The site on bacterial large ribosomal subunit protein uL10 poses a problem of mixed chemistry. Its helices, strands and loops present leucine, valine, proline and methionine beside charged arginine, lysine and glutamate, and a helical minibinder must meet both kinds of surface at once. Every structure and binding effect here is a prediction, and none is an experimental measurement.

The target sequence: MPNIEEKALVVAEIKEKFQNSTGVVLADYRGLTVAQVTQLRAQLREAGVDYRVLKNTMVRRAAHEVGIEGLDGYLEGPTAVAFSADPVAPAKVLAEFLKATKVKTFAIKAGVVEGKVIDEAGVKALAELPSREVLLAQVLRGMQAPLVGMANVLQGPIRKMGYALEEVRKLKEAQA

The starting binder: SEEERRRMRRMARYAARLFREALRTGDKRIGRRAFRAFRRFALEALESKNFPRYALLIAILYELAKEYAASQ

The binder ends at residue 72, so higher numbers belong to the target. Each round modifies the incumbent, the best design so far.

With F38Y and L56P in place, the binder is predicted to fall far below the incumbent, and no reliable complex emerges. Phe38 in helix 2 originally rests on Met143, and Leu56 in helix 3 on Val113 and Ile118. Proline probably disrupts helix 3, though the added hydroxyl may also be costly.

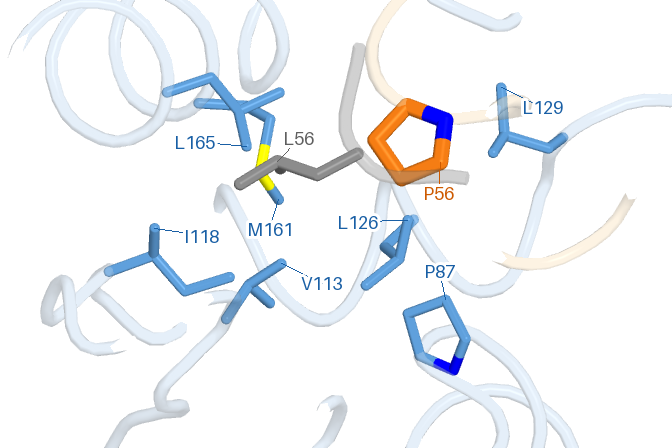
L56P near target Val113 and Ile118, with old side chains gray, new ones orange and target residues blue. Each close-up shows one of several predicted models, with close polar atoms joined by dashes; some don't hold up in repeat predictions, and the text doesn't count them.

The K28R and E47L substitutions sharply reduce predicted affinity, leaving the binding mode uncertain. In helix 2, Lys28 has no lasting target contact and Glu47 only grazes Arg132, so the contacts do not explain the loss.

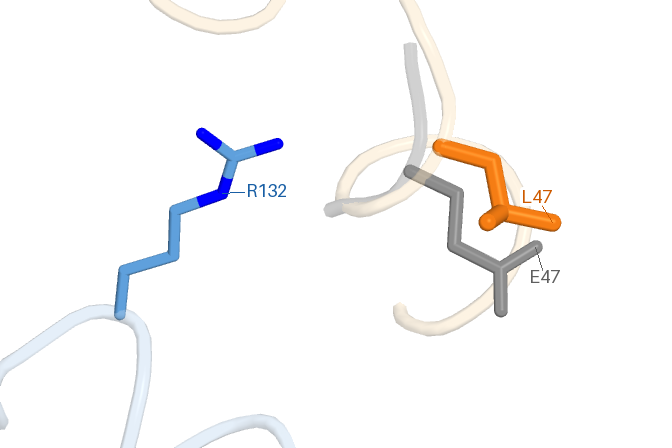
E47L beside Arg132, overlaid on the earlier pose.

In round three, the R53E/I60L variant's modelled grip is far looser, with no dependable placement. Both sites lie in helix 3, where Ile60 makes no consistent contact but Arg53 forms a salt bridge with Glu114. Reversing that charge plausibly turns attraction into repulsion.

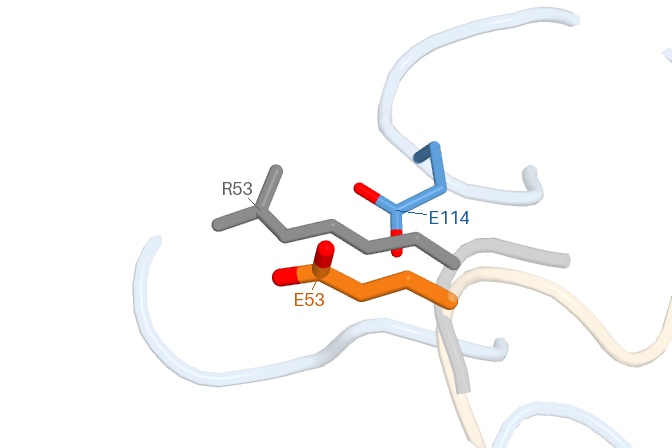
R53E beside Glu114.

If F38V and L46M are introduced, the target is expected to find a much looser partner, and the complex is unresolved. Valine shortens the side chain facing Met143. Methionine replaces Leu46, which nestles against Arg132, Leu135 and Leu136 while its backbone hydrogen-bonds to Arg132. Either could spoil the fit of helix 2.

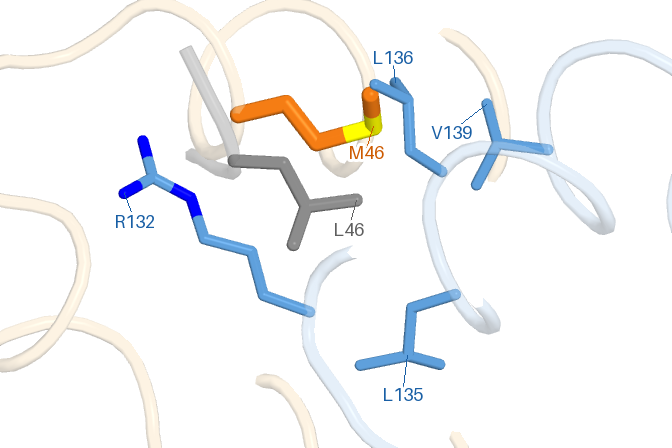
L46M near Arg132, Leu135 and Leu136, overlaid on the earlier pose.

Next come I60M and E63K, which help predicted binding and are retained. Glu63 sits near the like-charged Glu128, and lysine presumably relieves that repulsion, although it forms no stable contact itself. Met60 just brushes Gly122. Elsewhere, Phe51 gains packing on Pro87, Val88 and Leu129, while Tyr62 loses its hydrogen bond to Gln138.

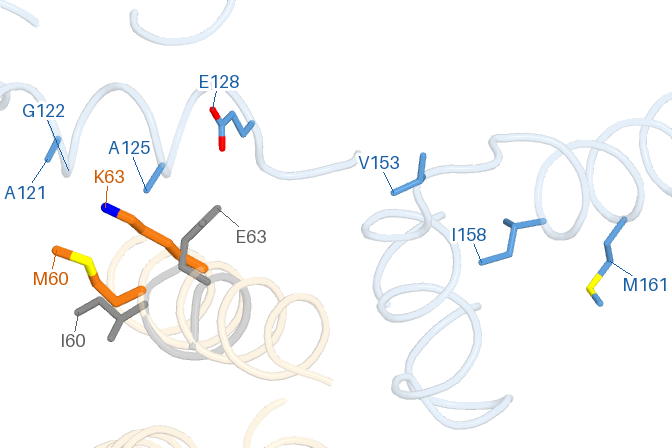
E63K and I60M near Glu128 and Gly122.

With F35Y and E47D, the binder roughly matches the incumbent in the prediction, and neither is kept. Tyr35 gives up phenylalanine's packing on Met143, Gln144 and Leu147, while Asp47 grazes Arg132 as glutamate does. Arg39 picks up Val139, so the lost packing may be either offset or dispensable.

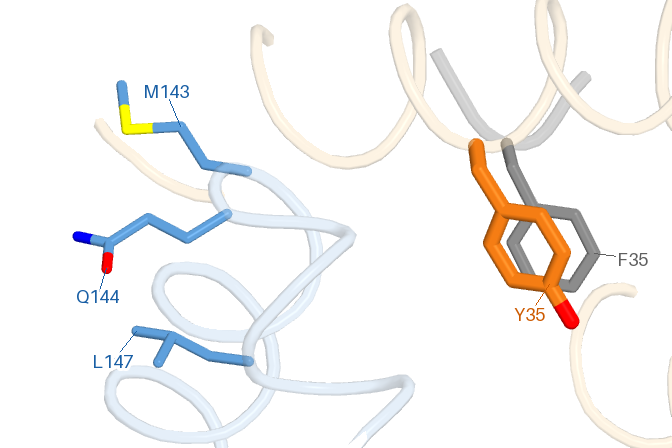
F35Y near Met143, Gln144 and Leu147.

In round seven, the E47L and I58L substitutions enhance predicted affinity and join the incumbent. Leu47 trades a marginal polar contact for packing on Leu136. In helix 3, Leu58 keeps isoleucine's contact with Leu129 and also reaches Leu135. Both plausibly bury more hydrocarbon. The backbone of Ser48 gains a hydrogen bond to Arg132, although Phe51 leaves Val88 and Leu129. The earlier setback with E47L may therefore reflect K28R or the different background.

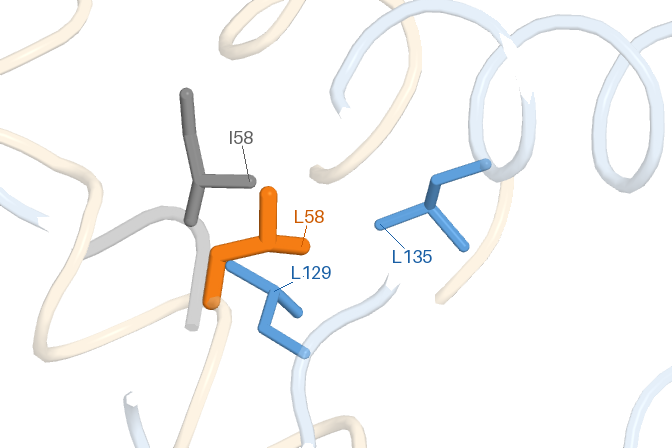
I58L beside Leu129 and Leu135.

The F38M/L58Y variant's computed grip is much looser, and its position is indeterminate. Phe38 by now has no persistent target contact, though it might support the binder's fold. Tyrosine may be too bulky and polar for the space Leu58 fills against Leu129 and Leu135.

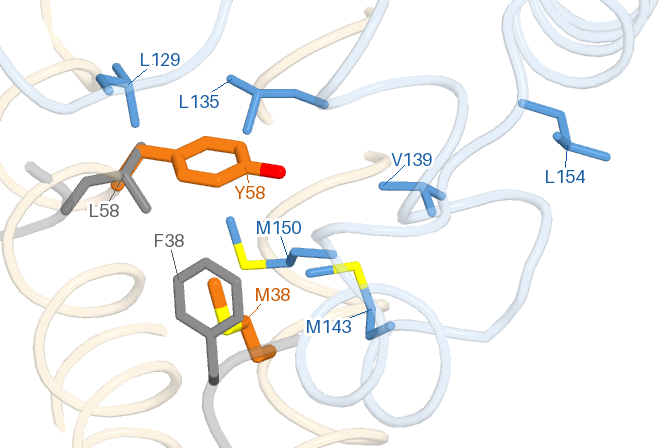
L58Y and F38M near Leu129, Leu135 and Met143.

If L46M and A59K are installed, the target is predicted to find a far looser partner, without a credible binding mode. Ala59 in helix 3 lies against Ala125 and Leu126, where a long, charged lysine would probably be crowded. Leu46's fit against Arg132, Leu135 and Leu136 is again at stake, but the two effects cannot be separated.

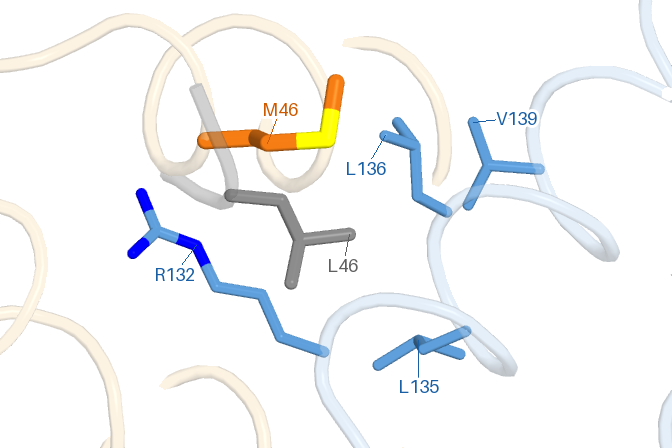
L46M near Arg132, Leu135 and Leu136, superimposed on the earlier pose.

Round ten brings F35Y and R53L, which hurt predicted binding. Where Phe35 now lacks a regular contact, tyrosine packs on Gln144 and hydrogen-bonds to its backbone. Leu53 presses on Glu114, which Arg53 by now only skims. Hydrocarbon against a carboxylate, with the nearby positive charge removed, may outweigh the new hydrogen bond.

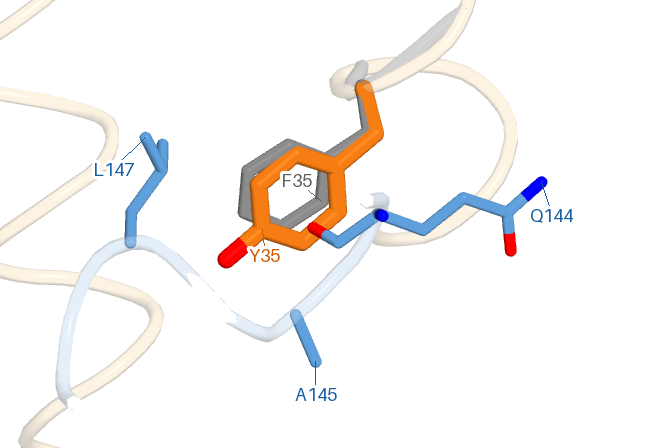
F35Y near Gln144, with the old binder overlaid on the new pose.

With L47F and Y62A, the binder is predicted to underperform the incumbent badly, and no trustworthy complex forms. Alanine removes the helix 3 ring that covers Leu129, Pro130 and Leu135, probably leaving a gap. Phenylalanine may also fit Leu136 less well than leucine does.

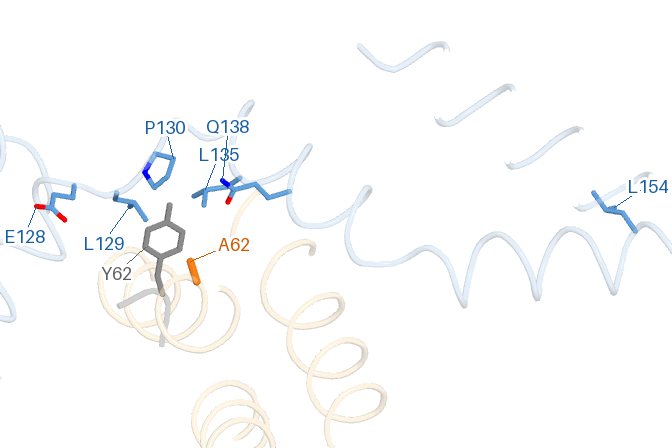
Y62A near Leu129, Pro130 and Leu135.

The S48W and Y62V substitutions greatly reduce modelled affinity, and the binder shifts. In the loop, Trp48 packs on Arg132 and Leu171 but forfeits serine's backbone hydrogen bond. Val62 keeps only Leu129, and Leu58 loses Leu135. New packing by Phe51 and Leu56 apparently cannot repay these losses.

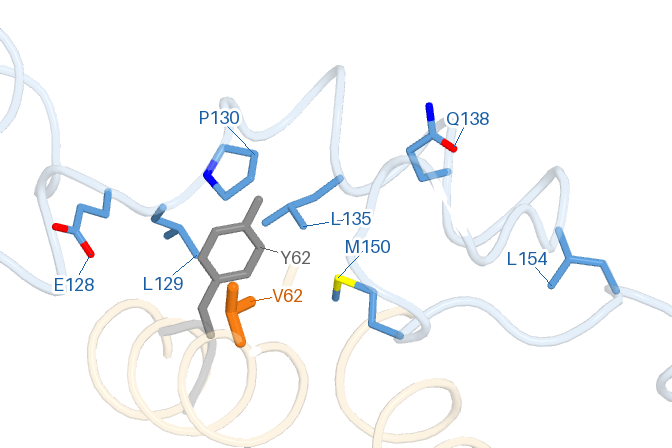
Y62V near Leu129, Pro130 and Leu135.

The R39T/F51K variant's predicted grip is about the same, so the incumbent stands. As the binder moves, position 39 exchanges Gly142 for Val139, and position 51, in helix 3, leaves Pro87 and Arg132 for Asp86. Backbone hydrogen bonds from Tyr54 and Ala55 to Glu114 may balance the one lost between Ser48 and Arg132.

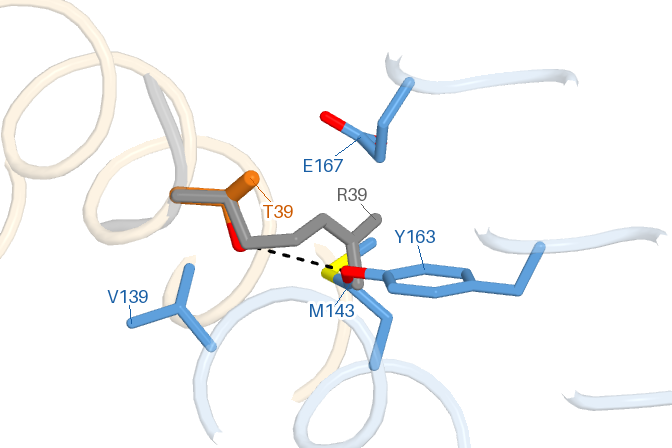
R39T near Val139 and Met143, with the old binder overlaid on the new pose.

If F51Y and A55I are built in, the target is expected to find a tighter partner, and both are carried forward. In helix 3, Ala55 touches only Pro87, whereas isoleucine spans Pro87, Val88 and Leu129, plausibly filling spare hydrophobic space. Tyr51 stays on Arg132 but releases Pro87, and Leu56 gains Val113. Neither substitution is tested alone.

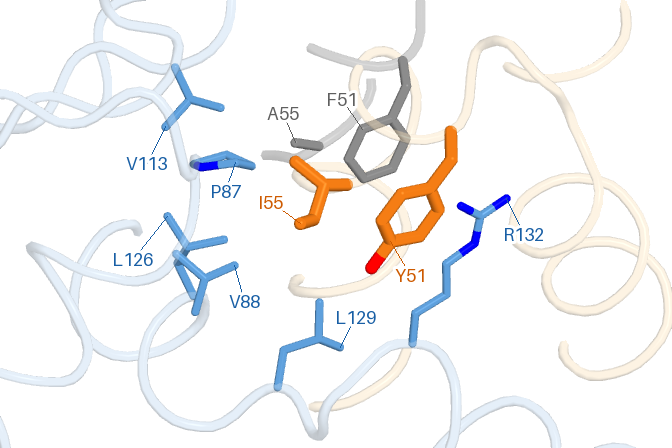
A55I and F51Y near Pro87, Val88, Leu129 and Arg132.

Consider R39Q and L47W, which weaken predicted binding. Arg39 lies along Val139, Gly142 and Met143, whereas the shorter glutamine scarcely reaches the first two. Trp47 still meets Leu136, but the binder shifts and Leu43 loses Met143. The larger ring may be displacing helix 2.

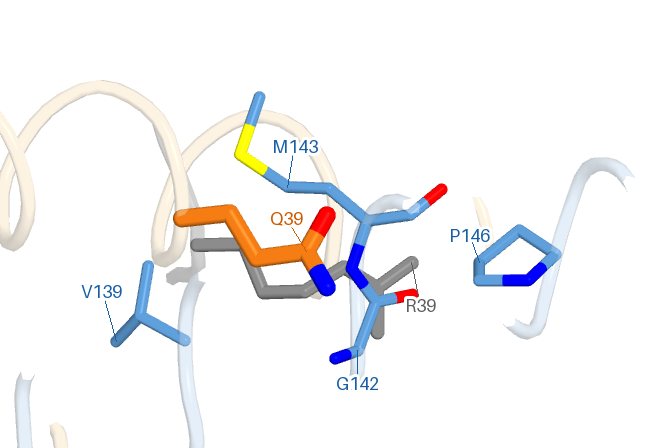
R39Q near Val139, Gly142 and Met143.

With L56V and Y62H, the binder is computed to match the incumbent, which remains in place. Val56 holds Val113 and Ile118 but loses Lys116, while His62 holds Leu129 and Pro130 but loses Leu135. The binder resettles with Ala59 against Ala125 and Leu129, perhaps compensating. Unlike alanine and valine, histidine preserves a flat ring at position 62, which may explain the tolerance.

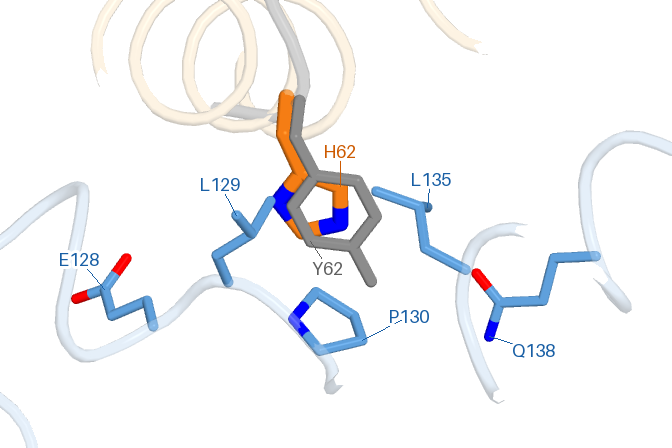
Y62H near Leu129, Pro130 and Leu135.

The best design comes from round fourteen and carries E47L, F51Y, A55I, I58L, I60M and E63K. It is predicted to bind far better than the start, with a confidently modelled interface.

Its sequence: SEEERRRMRRMARYAARLFREALRTGDKRIGRRAFRAFRRFALEALLSKNYPRYILLLAMLYKLAKEYAASQ

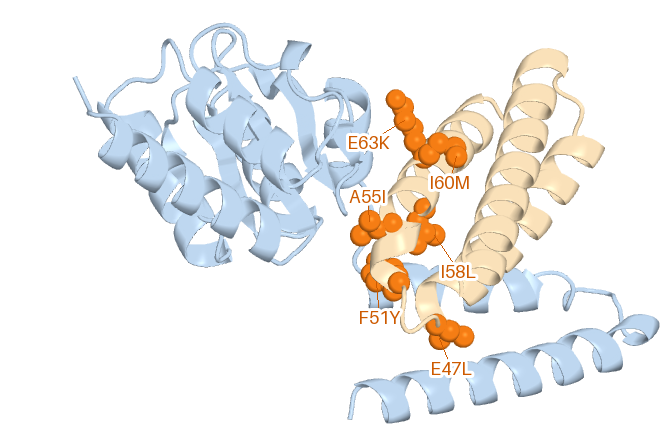
The final complex, with the target pale blue, the binder pale orange and side chains that differ from the start as orange spheres.

The predictions favor closely fitted hydrocarbon on two binder helices. In helix 2, Leu43, Leu46 and Leu47 cover the target's Val139, Met143, Leu135 and Leu136, with Arg39 lying alongside. In helix 3, they favor isoleucine at 55 against Pro87, Val88 and Leu129, an aliphatic residue at 56 against Val113 and Ile118, leucine at 58, a small residue at 59, and a ring at 62 over Leu129 and Pro130. At the polar margin, Arg132 meets Tyr51 and the backbone at 46 and 48, Lys66 pairs with Glu128, and arginine remains preferable at 53.

Because substitutions come in pairs, individual preferences remain inferences. With that limit, the predictions argue against acids facing Glu114 or Glu128, proline within helix 3, large rings at 47 or 58, lysine at 59, small side chains at 62, and replacing Phe38 or Leu46.